The target is the chaperone NapD from Denitratisoma.

Target sequence: MDLVNRSAAFPVIPERQTVNLLSAILLAHPSGLESLRTALMALPGVEVHAASPQGKLIITLETTDDAETMSMFEAIGKMDEVLSATMVYHQTESDPDKEFSYETDAA

Starting antibody Fv, numbered sequentially along each chain: VH: QVQLVQSGAEVKKPGASVKVSCKASGYTFTDSVIHWVRQAPGQGLEWMGWIAPKIGLTNFAQIFQGRVTLTRDTSISTAYMDLNRLKSDDTAVYYCARLKASEEDGTYRIMEVWGAGTTVTVSS VL: DIQMTQSPSSLSASVGDRVTITCQASQDISNKLNWYQQQPGKAPKLLIYDATSLETGVPSRFSGSGSGTDFTFTISSLQPEDIGTYYCQQSRHNYTFGGGTKLEIK

A model of the two together, with the target as the first chain:
Amino acid sequence: MDLVNRSAAFPVIPERQTVNLLSAILLAHPSGLESLRTALMALPGVEVHAASPQGKLIITLETTDDAETMSMFEAIGKMDEVLSATMVYHQTESDPDKEFSYETDAA
Amino acid sequence: QVQLVQSGAEVKKPGASVKVSCKASGYTFTDSVIHWVRQAPGQGLEWMGWIAPKIGLTNFAQIFQGRVTLTRDTSISTAYMDLNRLKSDDTAVYYCARLKASEEDGTYRIMEVWGAGTTVTVSS
Amino acid sequence: DIQMTQSPSSLSASVGDRVTITCQASQDISNKLNWYQQQPGKAPKLLIYDATSLETGVPSRFSGSGSGTDFTFTISSLQPEDIGTYYCQQSRHNYTFGGGTKLEIK
């Protein structure tokens, strides 16, 4: 099922999926840990994967827009309970090179 | 009891702005997001955006970017939705709601609550 | 934003009938799909969350199934009080409602 020959007029993919994933480590006061966890879990697209009694949390943020993800990360870092926020990983599911210049897997 | 009480009906001319309020009671206002959803006469539900009252963070449906502003006043547990540059097709009932959070595995049990809606009529 | 295609747009059924409504998402939303009922003149009411879970106080004749992109809502035996419009709503990335299904009782 090779799509090459049928694609001269083929739409260039309005179905482009954009998933933006950011992983971060938060450091928080141990006394504010439960309050912080409650606040994070209220935010759409935020998951708390781990939280230590010493106040280290591992979270992910998943949105459809890079600017939205970064805005959310910045807002989380400014919460009173958060001592520091360190981005560990940031990936966009829609790779521009894969969307505009499809090529072999040799990337 | 948990309630979201909305401001009264509004009649506006095209080009004007409207501000709808949503006062929360019966729960800690800063513990959950407030969503705004509208419904034009005879039409379906249209999600507009949400605000997280603790930190003021907002997010919007793409079609409302630049026209809607969501704010809150935590001292009176009230969320606000401002819609500017009104057009006749903005005539709708505007709801505020605390939607059930579905990111937690069965242990997160925020009960869903809707306001009664605010009718905004835009007519020349 | 994720598009939700809901079918049918309207249907008419008799008390006791089995009613089925479908939604299709434009991309994988896992199980992050909710079902709402809206009766005339009222705010929407959540019936089913996370595709299959029944909200507290909702009768067991309502059920949901599916995951990924294809979802089904079923009323096993239609009652007179079930009149209204039904909406699916995805919550995987932002929030998007389906176009609605208006259900009438013959």
């Amino acid at each position: 099922m090779d799509l090459v020959n049928r694609s001269a007029a083929f739409p260039v993919i309005p179905e482009r999926q954009t998933v933006n994933l950011l992983s971060a480590i938060l450091l928080a006061h141990p006394s504010g840990l439960e309050s912080l966890r409650t606040a994070l879990m209220a935010l759409p697209g935020v998951e708390v994967h781990a939280a230590s009694p010493q106040g280290k949390l591992i979270i992910t943020l998943e949105t459809t827009d890079d600017a939205e993800t970064m805005s959310m990360f910045e807002a989380i870092g400014k919460m009173d309970e958060v001592l520091s926020a360190t981005m560990v990983y940031h990936q966009t599911e829609s790779d521009p090179d894969k969307e505009f210049s499809y090529e072999t897997d040799a990337a | 009891q948990v309630q979201l009480v909305q401001s009264g009906a509004e009649v506006k001319k095209p080009g004007a702005s409207v501000k709808v309020s949503c006062k929360a009671s019966g729960y800690t206002f800063t513990d959950s997001v407030i969503h705004w959803v509208r419904q034009a006469p005879g039409q379906g539900l249209e999600w507009m955006g949400w605000i997280a009252p603790k930190i003021g963070l907002t997010n919007f449906a793409q079609i409302f970017q630049g026209r809607v502003t969501l704010t809150r006043d935590t001292s009176i547990s009230t969320a606000y939705m401002d819609l500017n540059r009104l057009k006749s097709d903005d005539t709708a009932v505007y709801y505020c709601a605390r939607l059930k959070a579905s990111e937690e595995d069965g242990t997160y049990r925020i009960m869903e609550v809707w306001g009664a809606g605010t009718t905004v009529t835009v007519s020349s | 934003d994720i598009q939700m295609t809901q079918s049918p747009s309207s249907l008419s059924a008799s008390v006791g009938d089995r009613v089925t409504i479908t939604c299709q998402a434009s991309q994988d939303i896992s199980n992050k799909l909710n079902w709402y009922q809206q009766q005339p003149g009222k705010a929407p009411k959540l019936l089913i969350y996370d595709a299959t879970s029944l909200e507290t106080g909702v009768p067991s004749r309502f059920s949901g199934s599916g995951s990924g992109t294809d979802f089904t809502f079923t009323i096993s035996s239609l009652q007179p009080e079930d009149i209204g419009t039904y909406y699916c709503q995805q919550s995987r990335h932002n929030y998007t409602f389906g176009g609605g299904t208006k259900l009438e009782i013959k």

All structures and changes in binding described here are computed predictions, not measurements.

Trial 1 is VL H93G, at a CDR-L3 histidine that rests against target E62 and T64. What the substitution does is sharply reduce predicted binding, and no reliable pose emerges. Glycine removes the side chain and loosens the backbone, so either the packing or the loop's shape probably matters here.

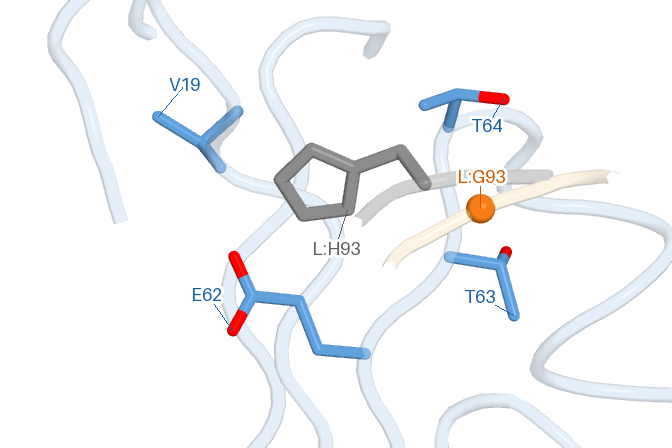
VL H93G beside target V19, E62, T63 and T64, with the old side chain gray, the new one orange and target residues blue. Here and below, any dashes link polar atoms that lie close in one sampled model; some don't hold up in repeat predictions, and the text doesn't count them.

Trial 2 is VH S32T+L57F with VL R92H+N94Y. VH S32 grazes target A42, and VH L57 lies against S71, M72 and A75 on a target helix. VL R92 forms a salt bridge with target E62, and VL N94 brushes T64. By the model's reckoning, this variant is a far weaker binder than the parent sequence. The complex cannot be placed with confidence; losing the salt bridge is one of several possible causes.

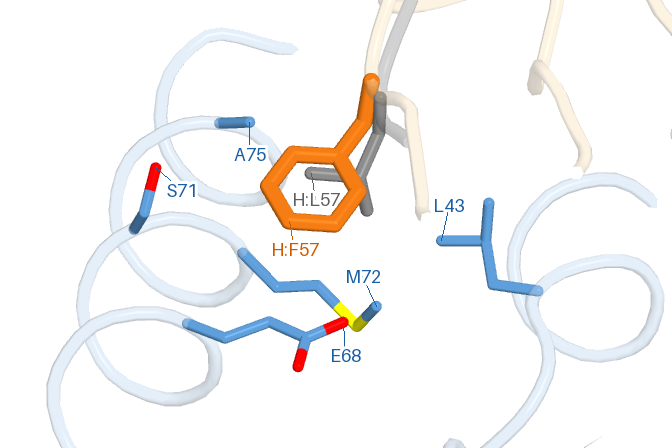
VH L57F with target L43, E68, S71, M72 and A75.

Trial 3 is VH S32Y alone, at the CDR-H1 serine that skims target A42. The predicted result is a large setback, again without a dependable pose. The position may have too little room for a ring.

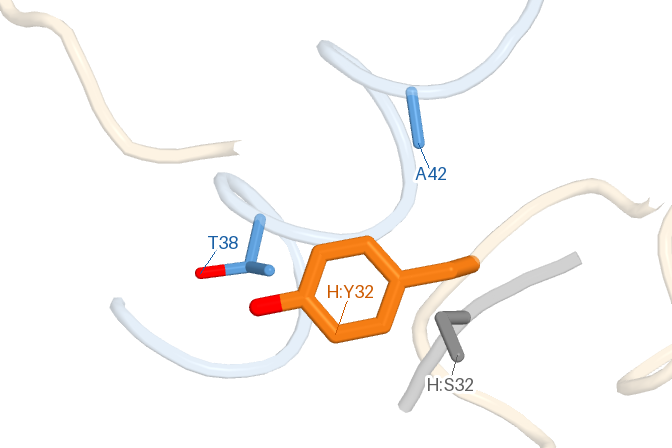
VH S32Y with target T38 and A42.

Trial 4 is VH V33N+L57I. The valine packs against target P44, and the leucine against S71, M72 and A75. Benchmarked against the parent sequence, the variant ranks far lower for predicted binding. No pose is trustworthy. Asparagine brings polarity to a nonpolar contact and isoleucine branches closer to the backbone, and either could be responsible.

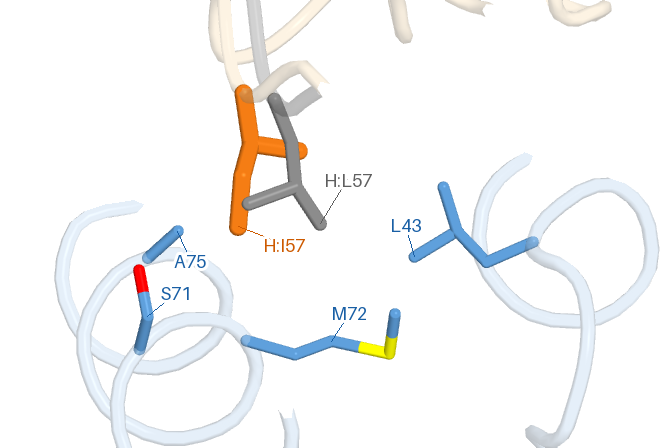
VH L57I with target L43, S71, M72 and A75.

Trial 5 is VH A52M+G56D, both in CDR-H2. The alanine just reaches target L43, while the glycine has no lasting contact. Predicted binding grows stronger, and this variant becomes the parent sequence. VH M52 packs against target A39 and L43, and VH W50 gains contact with L43 too. Since VH D56 stays clear of the target, methionine filling a hydrophobic gap is the likelier explanation, though the two are not tested apart.

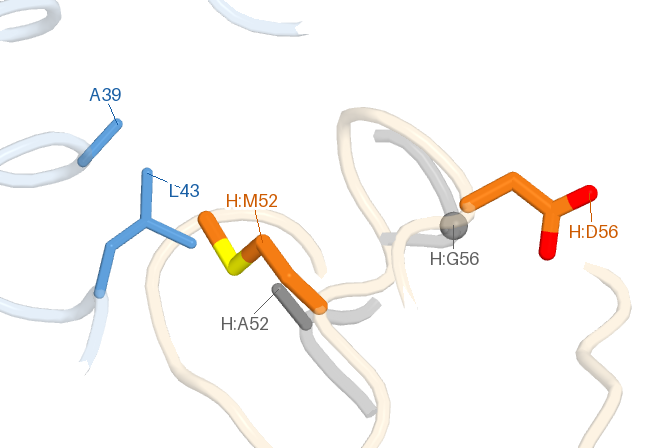
VH A52M+G56D with target A39 and L43.

Trial 6 is VH A101S, at a CDR-H3 residue in slight contact with target M41. The modelled bond with the target is stronger than in the parent sequence, and the substitution is carried forward. Serine touches M41 just as lightly, so the contacts do not explain the gain.

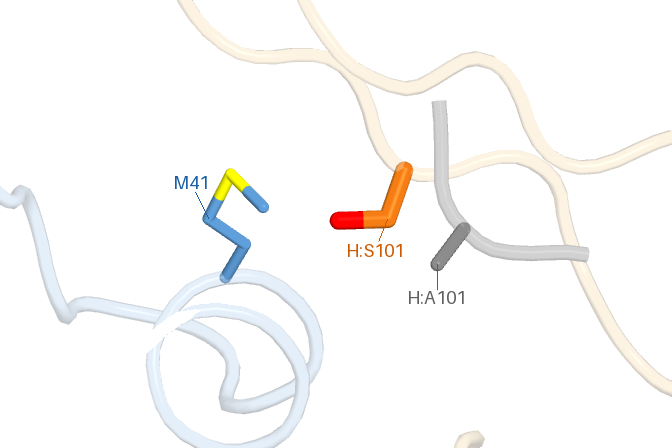
VH A101S with target M41.

Trial 7 is VL N94S, where the asparagine now grazes target E68. The substitution leaves predicted binding about as it was and is not kept. Serine makes no steady contact, the pose shifts, and VH L57 loses target A75. The asparagine's light touch apparently contributes little.

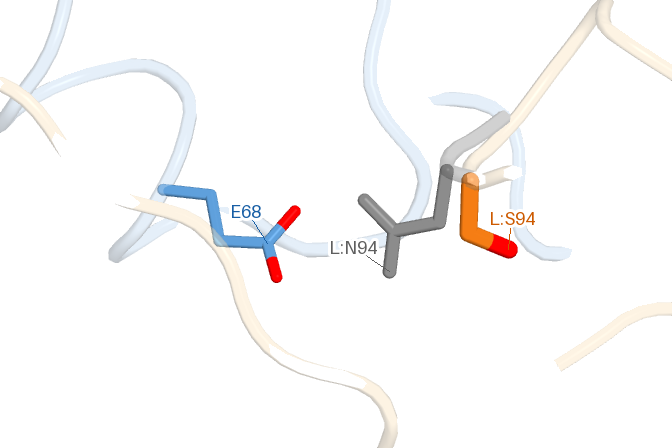
VL N94S with target E68.

Trial 8 is VH L57I+E103P+E104R with VL D28N. VH L57 covers target M72 and A75, VH E103 leans on M41, and VH E104 sits near the like charge of E47. VL D28 has no regular partner. The model rates this variant a weaker binder than the parent sequence. VH I57 keeps both contacts, VH P103 lets go of target M41, VH R104 only brushes it, and VL N28 remains unengaged. The lost packing, or a CDR-H3 reshaped by proline, may outweigh any relief of repulsion.

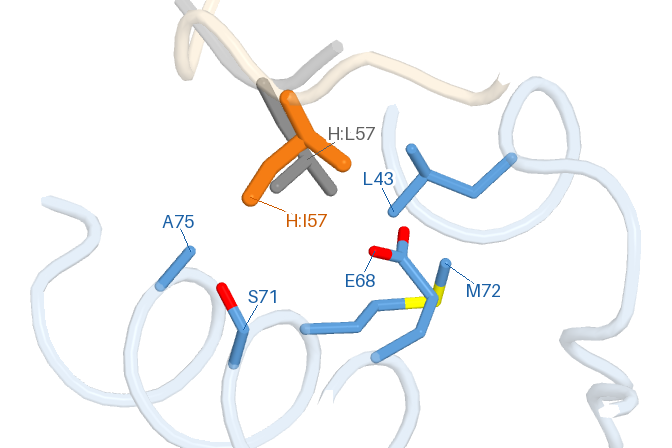
VH L57I with target L43, E68, S71, M72 and A75.

Trial 9 is VH L57V with VL Y95H. The leucine contacts target M72 and A75, and the tyrosine sits against P44. In summary, the prediction is a major setback, with no credible pose. Both replacements are smaller and plausibly cover this nonpolar surface less well.

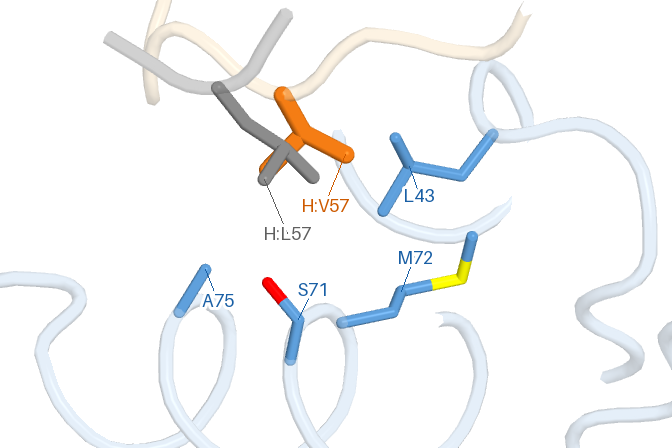
VH L57V with target L43, S71, M72 and A75.

Trial 10 is VH D31H, at a CDR-H1 aspartate resting on target T38. Set against the parent sequence, it ranks lower for predicted binding. Histidine hydrogen-bonds to target S35, including its backbone, and packs against T38 and A39, but VH M52 loses a contact with A42. The new polar bonds may not repay the disturbed hydrophobic packing.

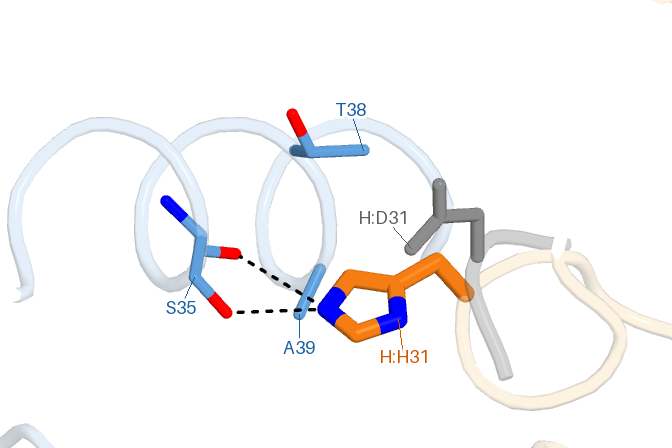
VH D31H with target S35, T38 and A39, the old binder overlaid on the new pose.

Trial 11 is VH E103V with VL H93R, replacing residues that pack against target M41 and T64, respectively. Predicted binding strength shrinks. The pose shifts, and VL R93 keeps target T64 while adding a salt bridge to E62 and a hydrogen bond to the T18 backbone. VH V103 scarcely reaches target M41. That loss may be the cost, or arginine may fit less well than its contacts suggest.

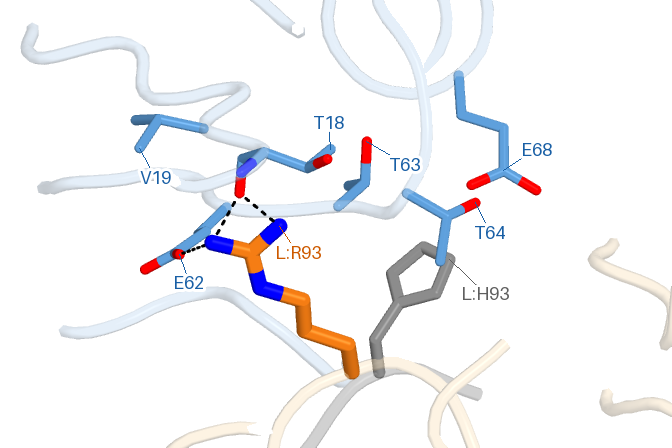
VL H93R with target T18, V19, E62, T63, T64 and E68.

Trial 12 is VH S32R+L57V. The serine lies at the edge of target A42, and the leucine against M72 and A75. The computed bond with the target is far weaker than in the parent sequence, and the pose is unresolved. Crowding at VH 32 would agree with trials 2 and 3, although valine also features in the loss in trial 9.

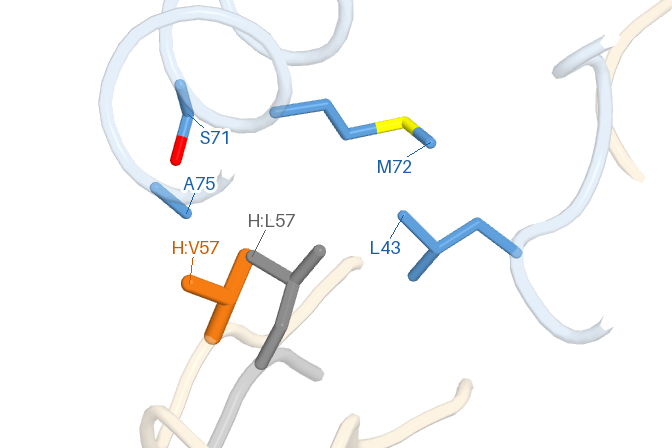
VH L57V with target L43, S71, M72 and A75.

Trial 13 is VH V33I+W50L+L57Y+Y108R. In that order, the old residues contact target P44; L43, P44 and M72; M72 and A75; and, faintly, M41. Together the substitutions cut predicted binding drastically, leaving no convincing pose. Removing the tryptophan that spans the hydrophobic patch is a plausible cause, but it is not isolated.

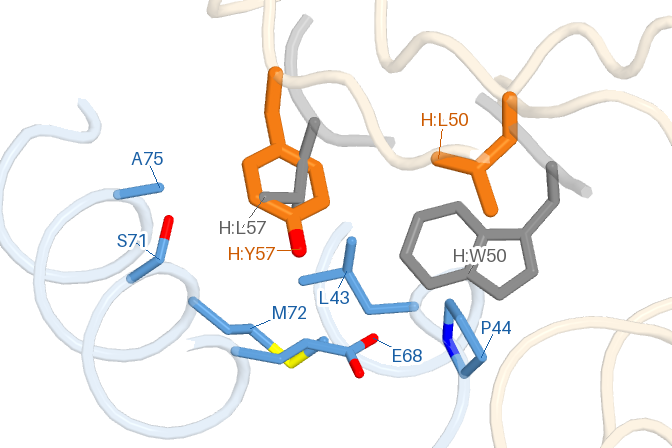
VH W50L+L57Y with target L43, P44, E68, S71, M72 and A75.

Trial 14 is VH E103S+R109Y with VL S91H+H93R. VH E103 contacts target M41 and VL H93 contacts T64, while the other two have no stable partner. The model makes this a weaker binder than the parent sequence. VH S103 retains target M41, VL R93 packs against T18 and T64 and pairs with E62, and VH D105 gains a salt bridge to R37. VH Y109 and VL H91 add no contacts. These interactions do not explain the decline, though trial 11 also removes VH E103 and introduces VL R93.

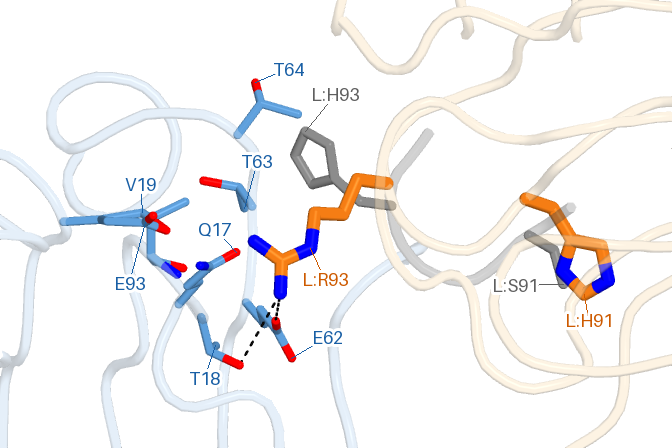
VL S91H+H93R with target Q17, T18, V19, E62, T63, T64 and E93.

Trial 15 is VH L99R+M111D with VL H93L+N94R. Neither VH residue steadily touches the target; VL H93 rests on target T64, and VL N94 grazes E68. The predicted verdict is an improvement, and all four substitutions enter the parent sequence. In a shifted pose, VL L93 nestles among target Q17, V19, E62, T63 and T64. VL R94 packs against and hydrogen-bonds to target T64, and forms a salt bridge with E68. VH E103 gains a salt bridge to target R37, while VL D1 and I2 engage Q17. Broader packing and complementary charge probably help, though VH R99 and D111, still out of contact, could act through loop shape.

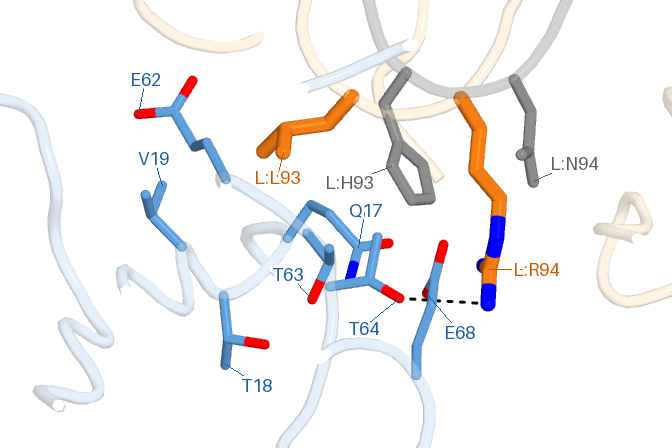
VL H93L+N94R with target Q17, T18, V19, E62, T63, T64 and E68.

Trial 16 is VL R94P, replacing the arginine bonded to target T64 and E68. Compared with the parent sequence, the variant ranks lower for predicted binding. Proline only brushes target T64, VL I2 loses Q17, and VL Q27 loses its packing on R16 and its hydrogen bond to the Q17 backbone. Arginine seems to help hold VL in place, although proline's rigidity may also hurt.

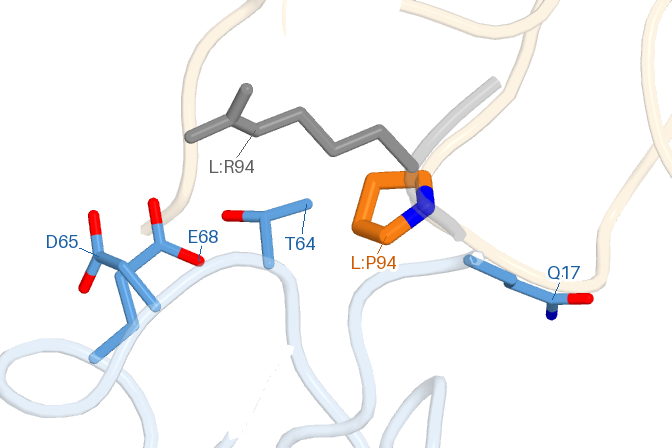
VL R94P with target Q17, T64, D65 and E68.

The best design overall is that of trial 15, carrying VH A52M+G56D+L99R+A101S+M111D and VL H93L+N94R. It has a confidently modelled interface and is predicted to bind far better than the start.

Final sequence: VH: QVQLVQSGAEVKKPGASVKVSCKASGYTFTDSVIHWVRQAPGQGLEWMGWIMPKIDLTNFAQIFQGRVTLTRDTSISTAYMDLNRLKSDDTAVYYCARRKSSEEDGTYRIDEVWGAGTTVTVSS VL: DIQMTQSPSSLSASVGDRVTITCQASQDISNKLNWYQQQPGKAPKLLIYDATSLETGVPSRFSGSGSGTDFTFTISSLQPEDIGTYYCQQSRLRYTFGGGTKLEIK

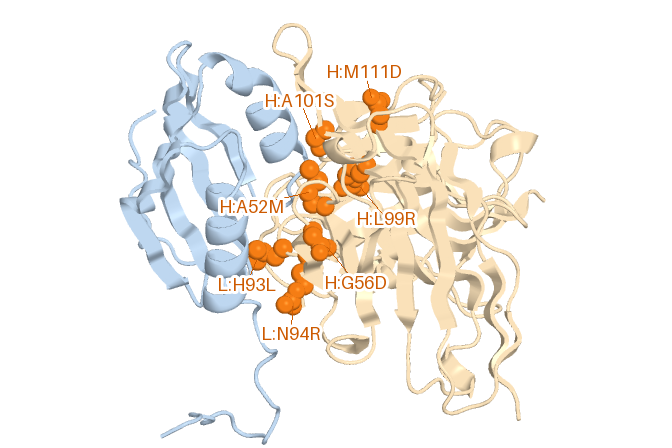
The final complex, with the target pale blue, the binder pale orange and side chains that differ from the start as orange spheres.

Against NapD, the predictions favor hydrophobic coverage of target A39, A42, L43, P44, M72 and M79, supplied by VH V33, W50, M52, I55 and L57 and by VL Y95. Beside target V19 and T64, they favor leucine at VL 93, albeit tested only alongside other substitutions. Around these contacts, the favored design matches charges: VL R92 to target E62, VL R94 to E68, VH K54 to E81, and VH E103 to R37, with that glutamate also packing against M41. Serine is preferred to alanine at VH 101, and aspartate to histidine at VH 31.

The predictions argue against glycine at VL 93, proline at VL 94 and bulk at VH 32. Every variant replacing VH V33, L57 or E103 also fares worse, but always with other substitutions present, so keeping those residues is only a precaution. Extra hydrogen bonds and salt bridges do not by themselves ensure better predicted binding, and are best weighed against the packing they may disturb.